The starting design is a 91-residue minibinder directed at a J domain-containing protein from Chitinophagia.

Target sequence: MNYFELFGLPIGFQVDTAKLRQAYMELQRTSHPDKFTQSSSEEQENALEKSAIANKAFTLLNNKELILPYLLEVMGYMEADEKYALSPDFLMEMMDLNEAWMDADTDTDKHTVTEQVKTIQNAIYTPVKAILEGNSINITKEAMLQVKEYYYKKKYLDRILADFR

Starting design: EDLIEQLAELFEKVEDHPELRATMEQVAARFGERLRKKIEELDSDESEEELVEKYLRRLVNFLEMILENYLFSSDDDDEERRRRARRRDRQ

In silico complex, binder last:
Amino acid sequence: MNYFELFGLPIGFQVDTAKLRQAYMELQRTSHPDKFTQSSSEEQENALEKSAIANKAFTLLNNKELILPYLLEVMGYMEADEKYALSPDFLMEMMDLNEAWMDADTDTDKHTVTEQVKTIQNAIYTPVKAILEGNSINITKEAMLQVKEYYYKKKYLDRILADFR
Amino acid sequence: EDLIEQLAELFEKVEDHPELRATMEQVAARFGERLRKKIEELDSDESEEELVEKYLRRLVNFLEMILENYLFSSDDDDEERRRRARRRDRQ
């Protein structure tokens, strides 16, 4: 049972946060440990487990950055321990960005590199924008593979940006 | 420190990962083209040896980042990545 099924929500990259909160509150109201104080030890432990799973699921579905890899995994397009090789063209672009930062001497140079970062962030997002922001979900293999590539490109870029400080 | 030996060790670590090894070879080849062009643009008072060492060190460091990102891409490795990031911040 995935987290969308746990809350009775449609599977997709867009989550209605009001419906998510409502479903979470209803699940907690019916499974909260306080309602099982006179129940068996086993029933109390099961209620605790359900409440903990509900909290974890709510936290994940309420965070768009966490939904993306979760959906890839649930739909079978990404393994938990997967190793992913980025393309040479992208890695050369990352190398160019890193060298531009290392060679930046003035505030103007650093501003230019920052604008390059924004351009790259937009370029890797553009192919998946309609997929991630769309209201109707056609979860094709091609769409999910593009989202997977975006996920790993963004992850690598974010790591490089962390080194800029 | 022997940058050529470090480079050889990096490629040895990816022998079991042919797609990654091929990618690292392409990055190294493109980097080599850049270095050659930089050498052709040197002024008479600039050291070719210093330029080569500077750029070779940049290549080694970048290939290490590629390998680290590949090997430590799982959630189980997040603590090790945070430790390495903290060490880089100190420099």

These effects on binding, like the structures described, come from computation rather than experiment.

The binder sits on the target mainly through helices 2 and 3. Its Val27, Phe31, Phe62 and Ile66 cover a hydrophobic patch formed by target Leu91, Met92, Met94 and Met95. Alongside, binder Arg30, Arg34 and Arg58 form salt bridges with target Asp89, Asp96 and Asp103, respectively. Binder Met65 and Asn69 lie against target Tyr156, while binder Tyr70 rests on the target loop from Lys83 to Ala85.

R88Q leaves predicted binding essentially unchanged. Binder Arg88, on helix 4, lies near the like charge of target Arg159, whereas glutamine makes no lasting contact. Any repulsion it relieves appears minor, and the starting design remains the running best.

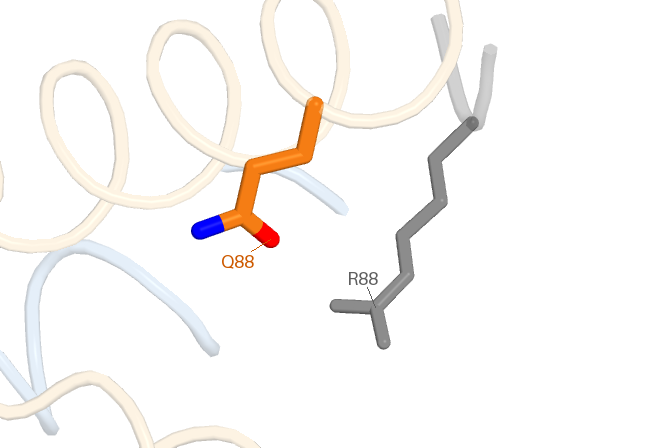
R88Q is shown with the old binder laid onto the new pose and no target residue near enough to draw; close-ups color old side chains gray, new ones orange and target residues blue. Here and below, any dashes link polar atoms that lie close in one sampled model; the text goes by what most predictions agree on, which may be fewer bonds.

I66V improves predicted binding and becomes the running best. Both side chains touch target Leu91 from helix 3, so the contacts alone do not explain the gain. Valine keeps the branched, nonpolar shape with one carbon fewer and may fit a tight space more easily.

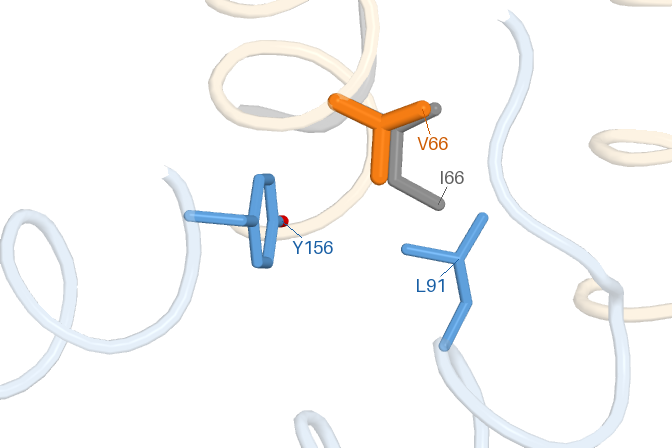
I66V is shown with target Leu91 and Tyr156.

M65D ranks worse and is dropped. Methionine on helix 3 lies against the ring of target Tyr156. Aspartate gives up that contact and brings a negative charge near target Asp163, so lost packing and repulsion probably both contribute.

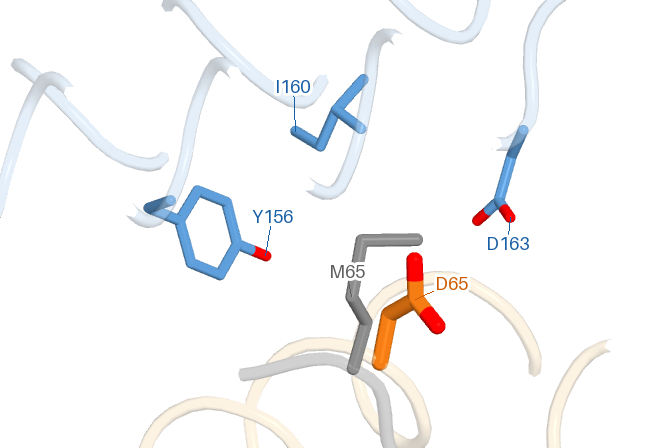
M65D is shown with target Tyr156, Ile160 and Asp163.

L20E/M65F produces a large predicted loss. Position 20, on helix 2, has no persistent target contact in either form. Phe65 reaches target Tyr156 and Arg159, but the pose shifts: binder Asn69 leaves Tyr156, and binder Tyr70 trades target Lys83 and Tyr84 for Tyr156. The rigid ring may fit less well than flexible methionine, although Glu20 could also disturb the binder's own fold.

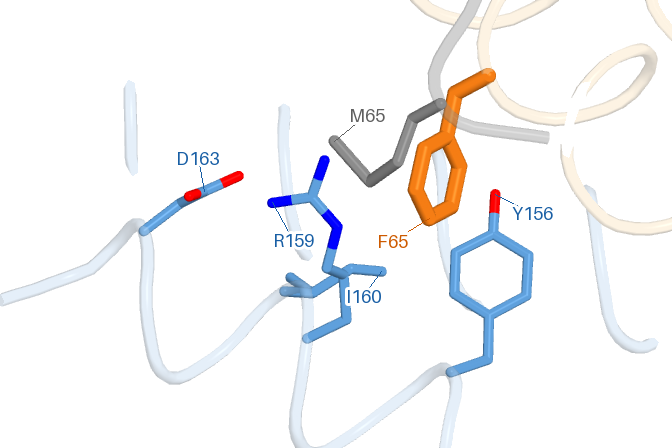
M65F is shown with target Tyr156, Arg159, Ile160 and Asp163.

With R30F/N69A, predicted binding is sharply reduced. In the running best, binder Arg30 pairs with target Asp89 and touches Met92, while binder Asn69 lies against target Tyr156 and hydrogen-bonds to Arg159. Neither new side chain can supply those polar interactions. The mutant has no reliable pose, so its contacts cannot be read, and neither replacement can be singled out.

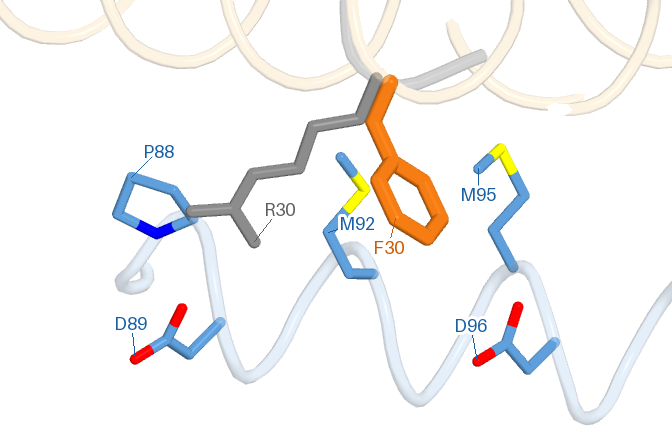
R30F is shown with target Pro88, Asp89, Met92, Met95 and Asp96.

L59M/F62Y ranks far worse. On helix 3, Met59 loses the contact that leucine makes with target Met95. Phe62 sits among target Leu91, Met94 and Met95; tyrosine adds hydrogen bonds to the Leu91 and Met95 backbone and to target Tyr156. Meanwhile, binder Tyr70, Leu71 and Ser73 lose contacts with target Glu82 and Lys83, though Tyr70 gains a bond to the Leu86 backbone. A hydroxyl in this nonpolar patch may cost more than its bonds return, but its effect is not separated from that of Met59.

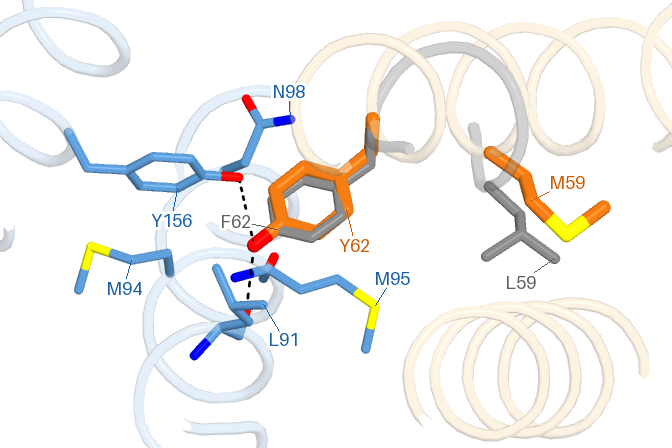
F62Y and L59M are shown with target Leu91, Met94, Met95, Asn98 and Tyr156.

T23A/F31Y/S74G gives a predicted gain and becomes the running best. Ala23 keeps threonine's contact with target Pro88, and Gly74, like serine, only grazes the target from a binder loop. Tyr31 on helix 2 preserves phenylalanine's contact with target Met95 and adds packing and a hydrogen bond with Glu99. Binder Arg81 also no longer sits close to the like charge of target Arg159. A ring over methionine with its hydroxyl at a carboxylate is a plausible source of the gain, though no replacement is tested alone.

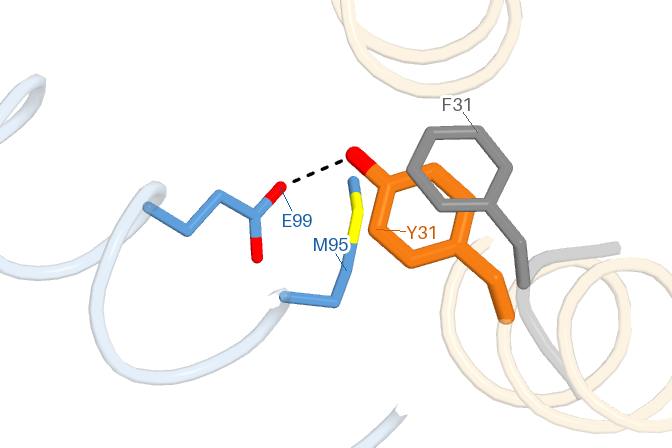
F31Y is shown with target Met95 and Glu99.

For A23F/V27L, the predicted loss is large, and no dependable pose emerges. Binder Ala23 and Val27 present small side chains from helix 2 to target Pro88 and Leu91. Enlarging both may prevent the helix from lying close to the target.

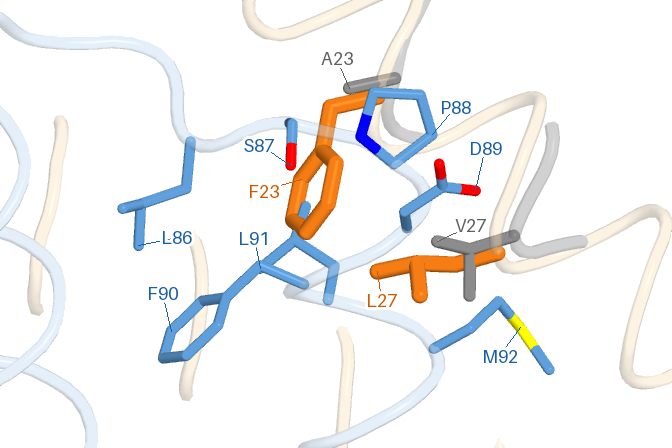
A23F and V27L are laid onto the earlier design's pose, with the target stretch from Leu86 to Met92.

Q26V ranks about level with the running best and is not kept. Valine on helix 2 touches target Pro88 as glutamine does, suggesting that this contact does not need the amide. A backbone hydrogen bond from binder Leu71 to target Lys83 disappears at no evident cost.

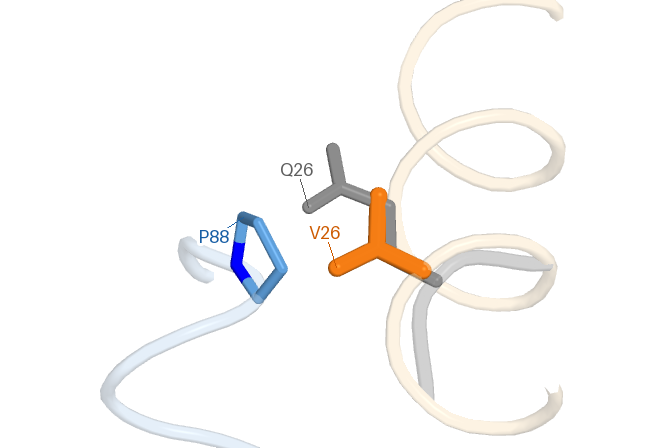
Q26V is shown with target Pro88.

Predicted binding is also little changed by S73G/R86E, which is set aside. In the binder loop, Gly73 loses serine's hydrogen bond to the backbone of target Glu82 but retains the main-chain bond to Lys155. Position 86 on helix 4 has no stable target contact with either charge. The pose shifts and the bond from binder Leu71 to target Lys83 is lost, so this edge seems to tolerate some rearrangement.

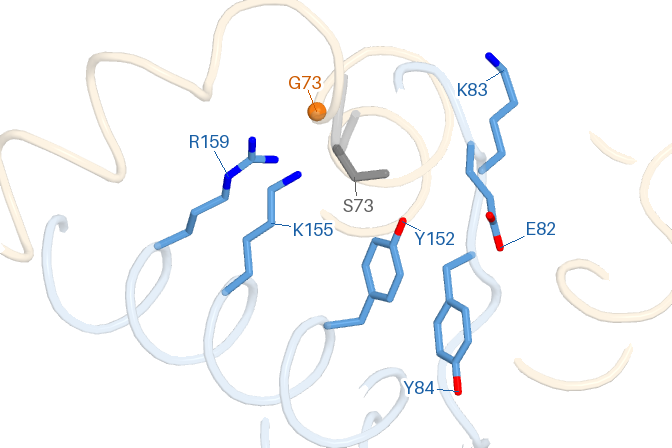
S73G is shown with target Glu82, Lys83, Tyr84, Tyr152, Lys155 and Arg159.

V66F greatly reduces predicted binding. Phenylalanine keeps valine's contact with target Leu91 and extends to Tyr156. However, binder Phe62 loses Leu91, and binder Ala23 loses target Pro88. New contacts from binder His17 and Tyr70 to the target loop do not compensate. Together with I66V, this suggests a confined site where extra bulk displaces neighboring contacts.

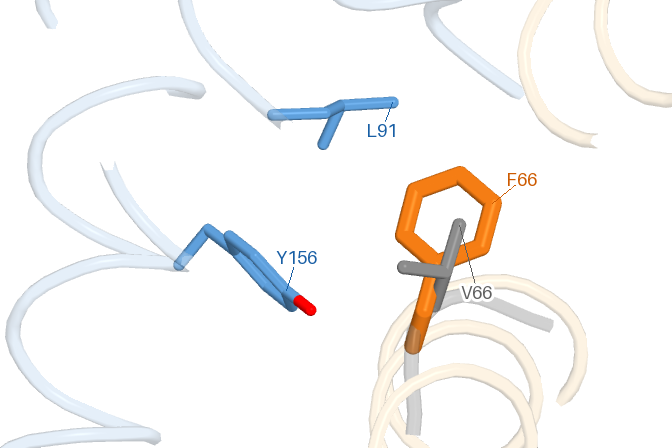
V66F is shown with target Leu91 and Tyr156.

R58S brings a large predicted loss. From helix 3, arginine lies along target Glu99 and Met102 and forms salt bridges with Glu99 and Asp103. Serine merely brushes target Met95, apparently lacking both the reach and the charge that this acidic surface calls for.

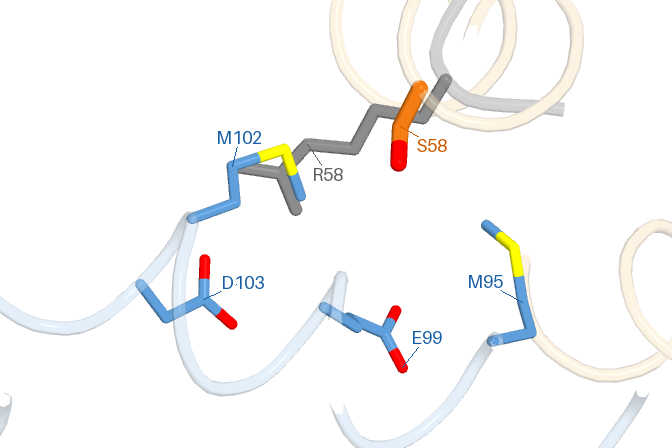
R58S is shown with target Met95, Glu99, Met102 and Asp103.

V27A/R58M ranks far below the running best. Met58 still touches target Glu99 and Met102 but cannot form salt bridges, and Ala27 meets target Met95 in place of Leu91. The pose shifts, binder Arg30 switches from target Asp89 to Asp96, and binder Tyr31 and Val66 lose their hydrogen bond to Glu99 and contact with Leu91, respectively. The result is consistent with a need for positive charge at position 58, although the smaller Ala27 may share responsibility.

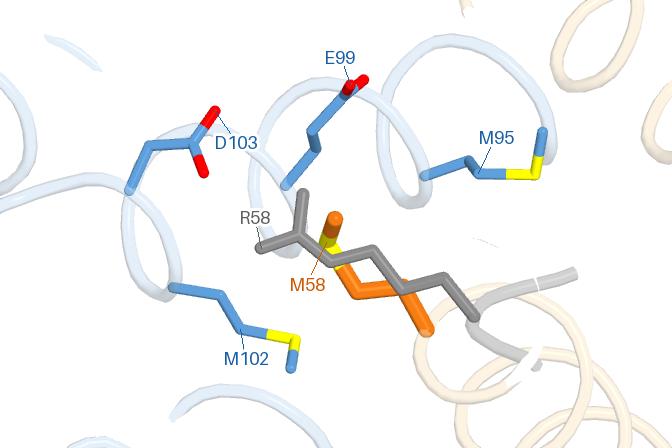
R58M is shown with target Met95, Glu99, Met102 and Asp103.

With R30L/E80Y, predicted binding is improved, and this mutant becomes the running best. Leu30 gives up the salt bridge to target Asp89 but keeps contact with Met92, a suitable partner for an aliphatic side chain. On helix 4, Glu80 has no regular partner, whereas tyrosine lies against target Arg159, possibly through a cation–π interaction. Binder Phe72 gains a backbone hydrogen bond to Arg159. Binder Ser73 moves from target Glu82 to Lys83 and the Tyr84 backbone, while binder Leu71 releases Lys83. The gain belongs to the pair, but the Asp89 bridge is evidently dispensable here.

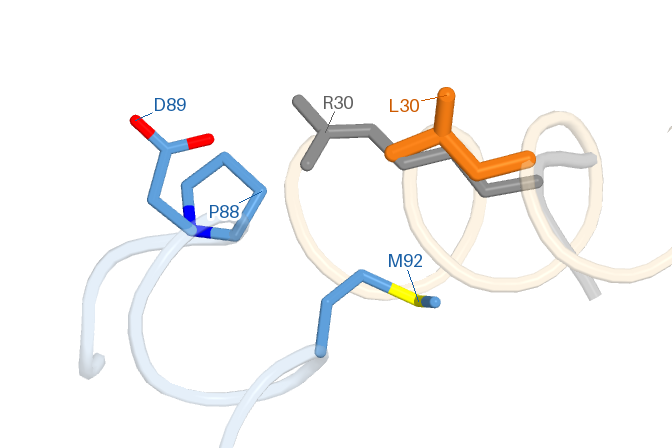
R30L is shown with target Pro88, Asp89 and Met92.

Q26V, made in this new background, leaves predicted binding much the same and is not adopted. Either side chain touches target Pro88, again suggesting a permissive position.

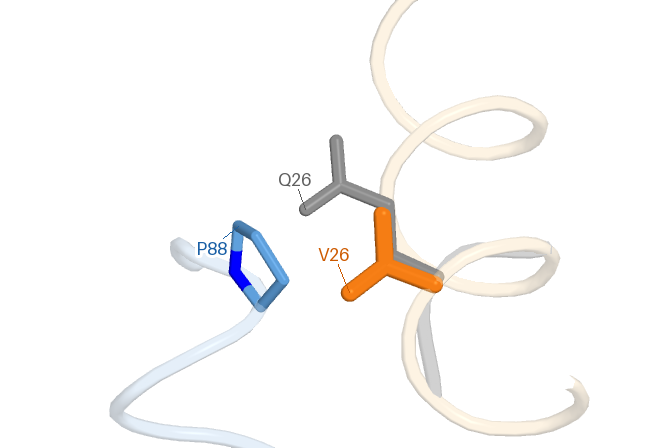
Q26V is shown beside target Pro88.

V27R/L59Y ranks far worse and yields no trustworthy pose. Binder Val27 sits against target Leu91 and Met92, while binder Leu59 lightly touches Met95. A long, charged arginine probably suits this nonpolar patch poorly, and tyrosine may add crowding, but their effects cannot be separated.

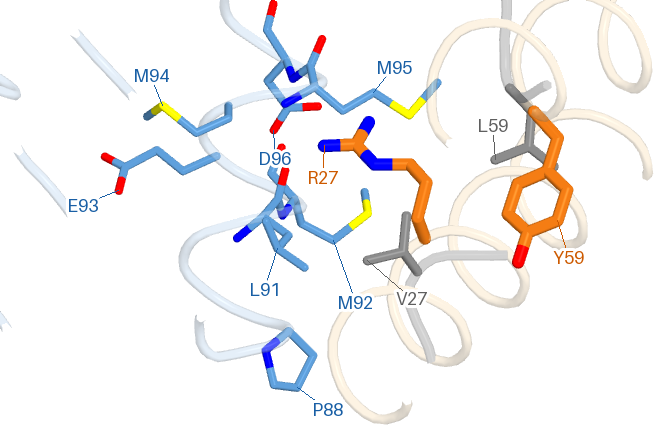
V27R and L59Y are laid onto the earlier design's pose, with target Pro88 and the stretch from Leu91 to Asp96.

Y31L/M65Q/Y80M reduces predicted binding. Leu31 keeps target Met95 but loses both packing and the hydrogen bond with Glu99. Gln65 retains target Tyr156, touches Ile160 and hydrogen-bonds to Asn98 and Tyr156, while Met80 still meets target Arg159. Binder Arg84 and Arg88 gain contacts with target Asp163, but binder Ser73 and Asp75 lose interactions with target Lys83, Tyr84 and Lys155. The new contacts apparently fail to offset these losses, and no single replacement can be blamed.

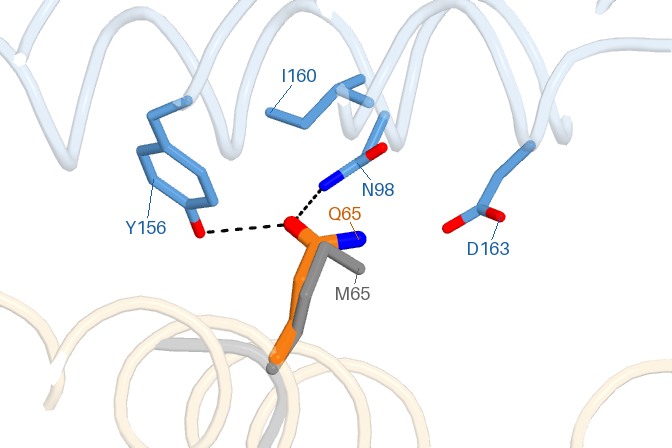
M65Q is shown with target Asn98, Tyr156, Ile160 and Asp163.

Y31M/V66A/Y80F results in a predicted loss. Met31 touches target Met95 and Glu99 without tyrosine's hydrogen bond, Ala66 only skims target Leu91 and Tyr156, and Phe80 maintains contact with target Arg159. Binder Arg58 also loses its hold on target Glu99, and binder Glu19 leaves target Ala85. Weaker engagement of Glu99 and an underfilled site at Leu91 are both plausible causes.

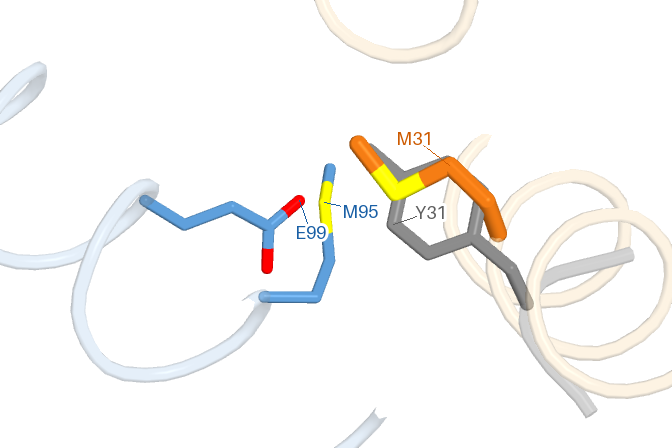
Y31M is shown with target Met95 and Glu99.

The best design overall carries T23A/R30L/F31Y/I66V/S74G/E80Y. It ranks far better than the start, and its interface is predicted with confidence.

Final design: EDLIEQLAELFEKVEDHPELRAAMEQVAALYGERLRKKIEELDSDESEEELVEKYLRRLVNFLEMVLENYLFSGDDDDEYRRRRARRRDRQ

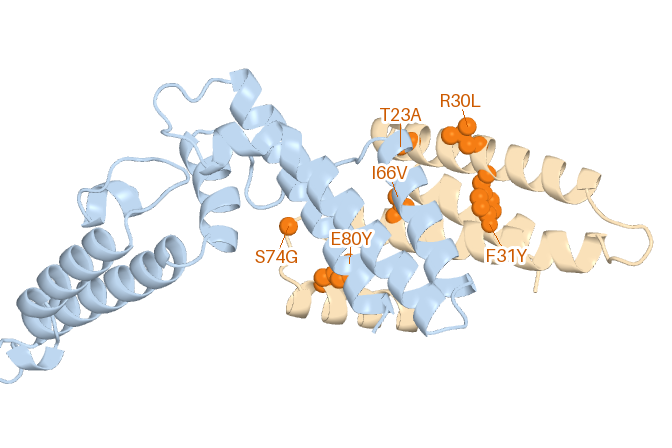
The whole final complex is shown with the target pale blue, the binder pale orange and side chains that differ from the start as orange spheres.

For this target, the predictions favor closely fitted nonpolar side chains over its Leu91, Met92, Met94 and Met95: valine at binder positions 27 and 66, phenylalanine at 62 and leucine at 30. Small Ala23 suits target Pro88, and flexible Met65 suits target Tyr156. The acidic border is best served by binder Arg58, reaching target Glu99 and Asp103, with Tyr31 spanning Met95 and Glu99. Around target Arg159, the favored design offers the Asn69 amide, backbone hydrogen bonds and the Tyr80 ring. Binder positions 26, 73, 86 and 88 appear tolerant of the replacements tried.

Single replacements argue most directly against a bulky ring at binder position 66, negative charge at 65 and a short, neutral residue at 58. Combined mutants suggest, less firmly, avoiding larger side chains at 23 and 27, a hydroxyl at 62, and loss of the hydrogen-bonding groups at 31 and 69. Added contacts alone do not ensure a predicted gain, particularly when existing ones are displaced.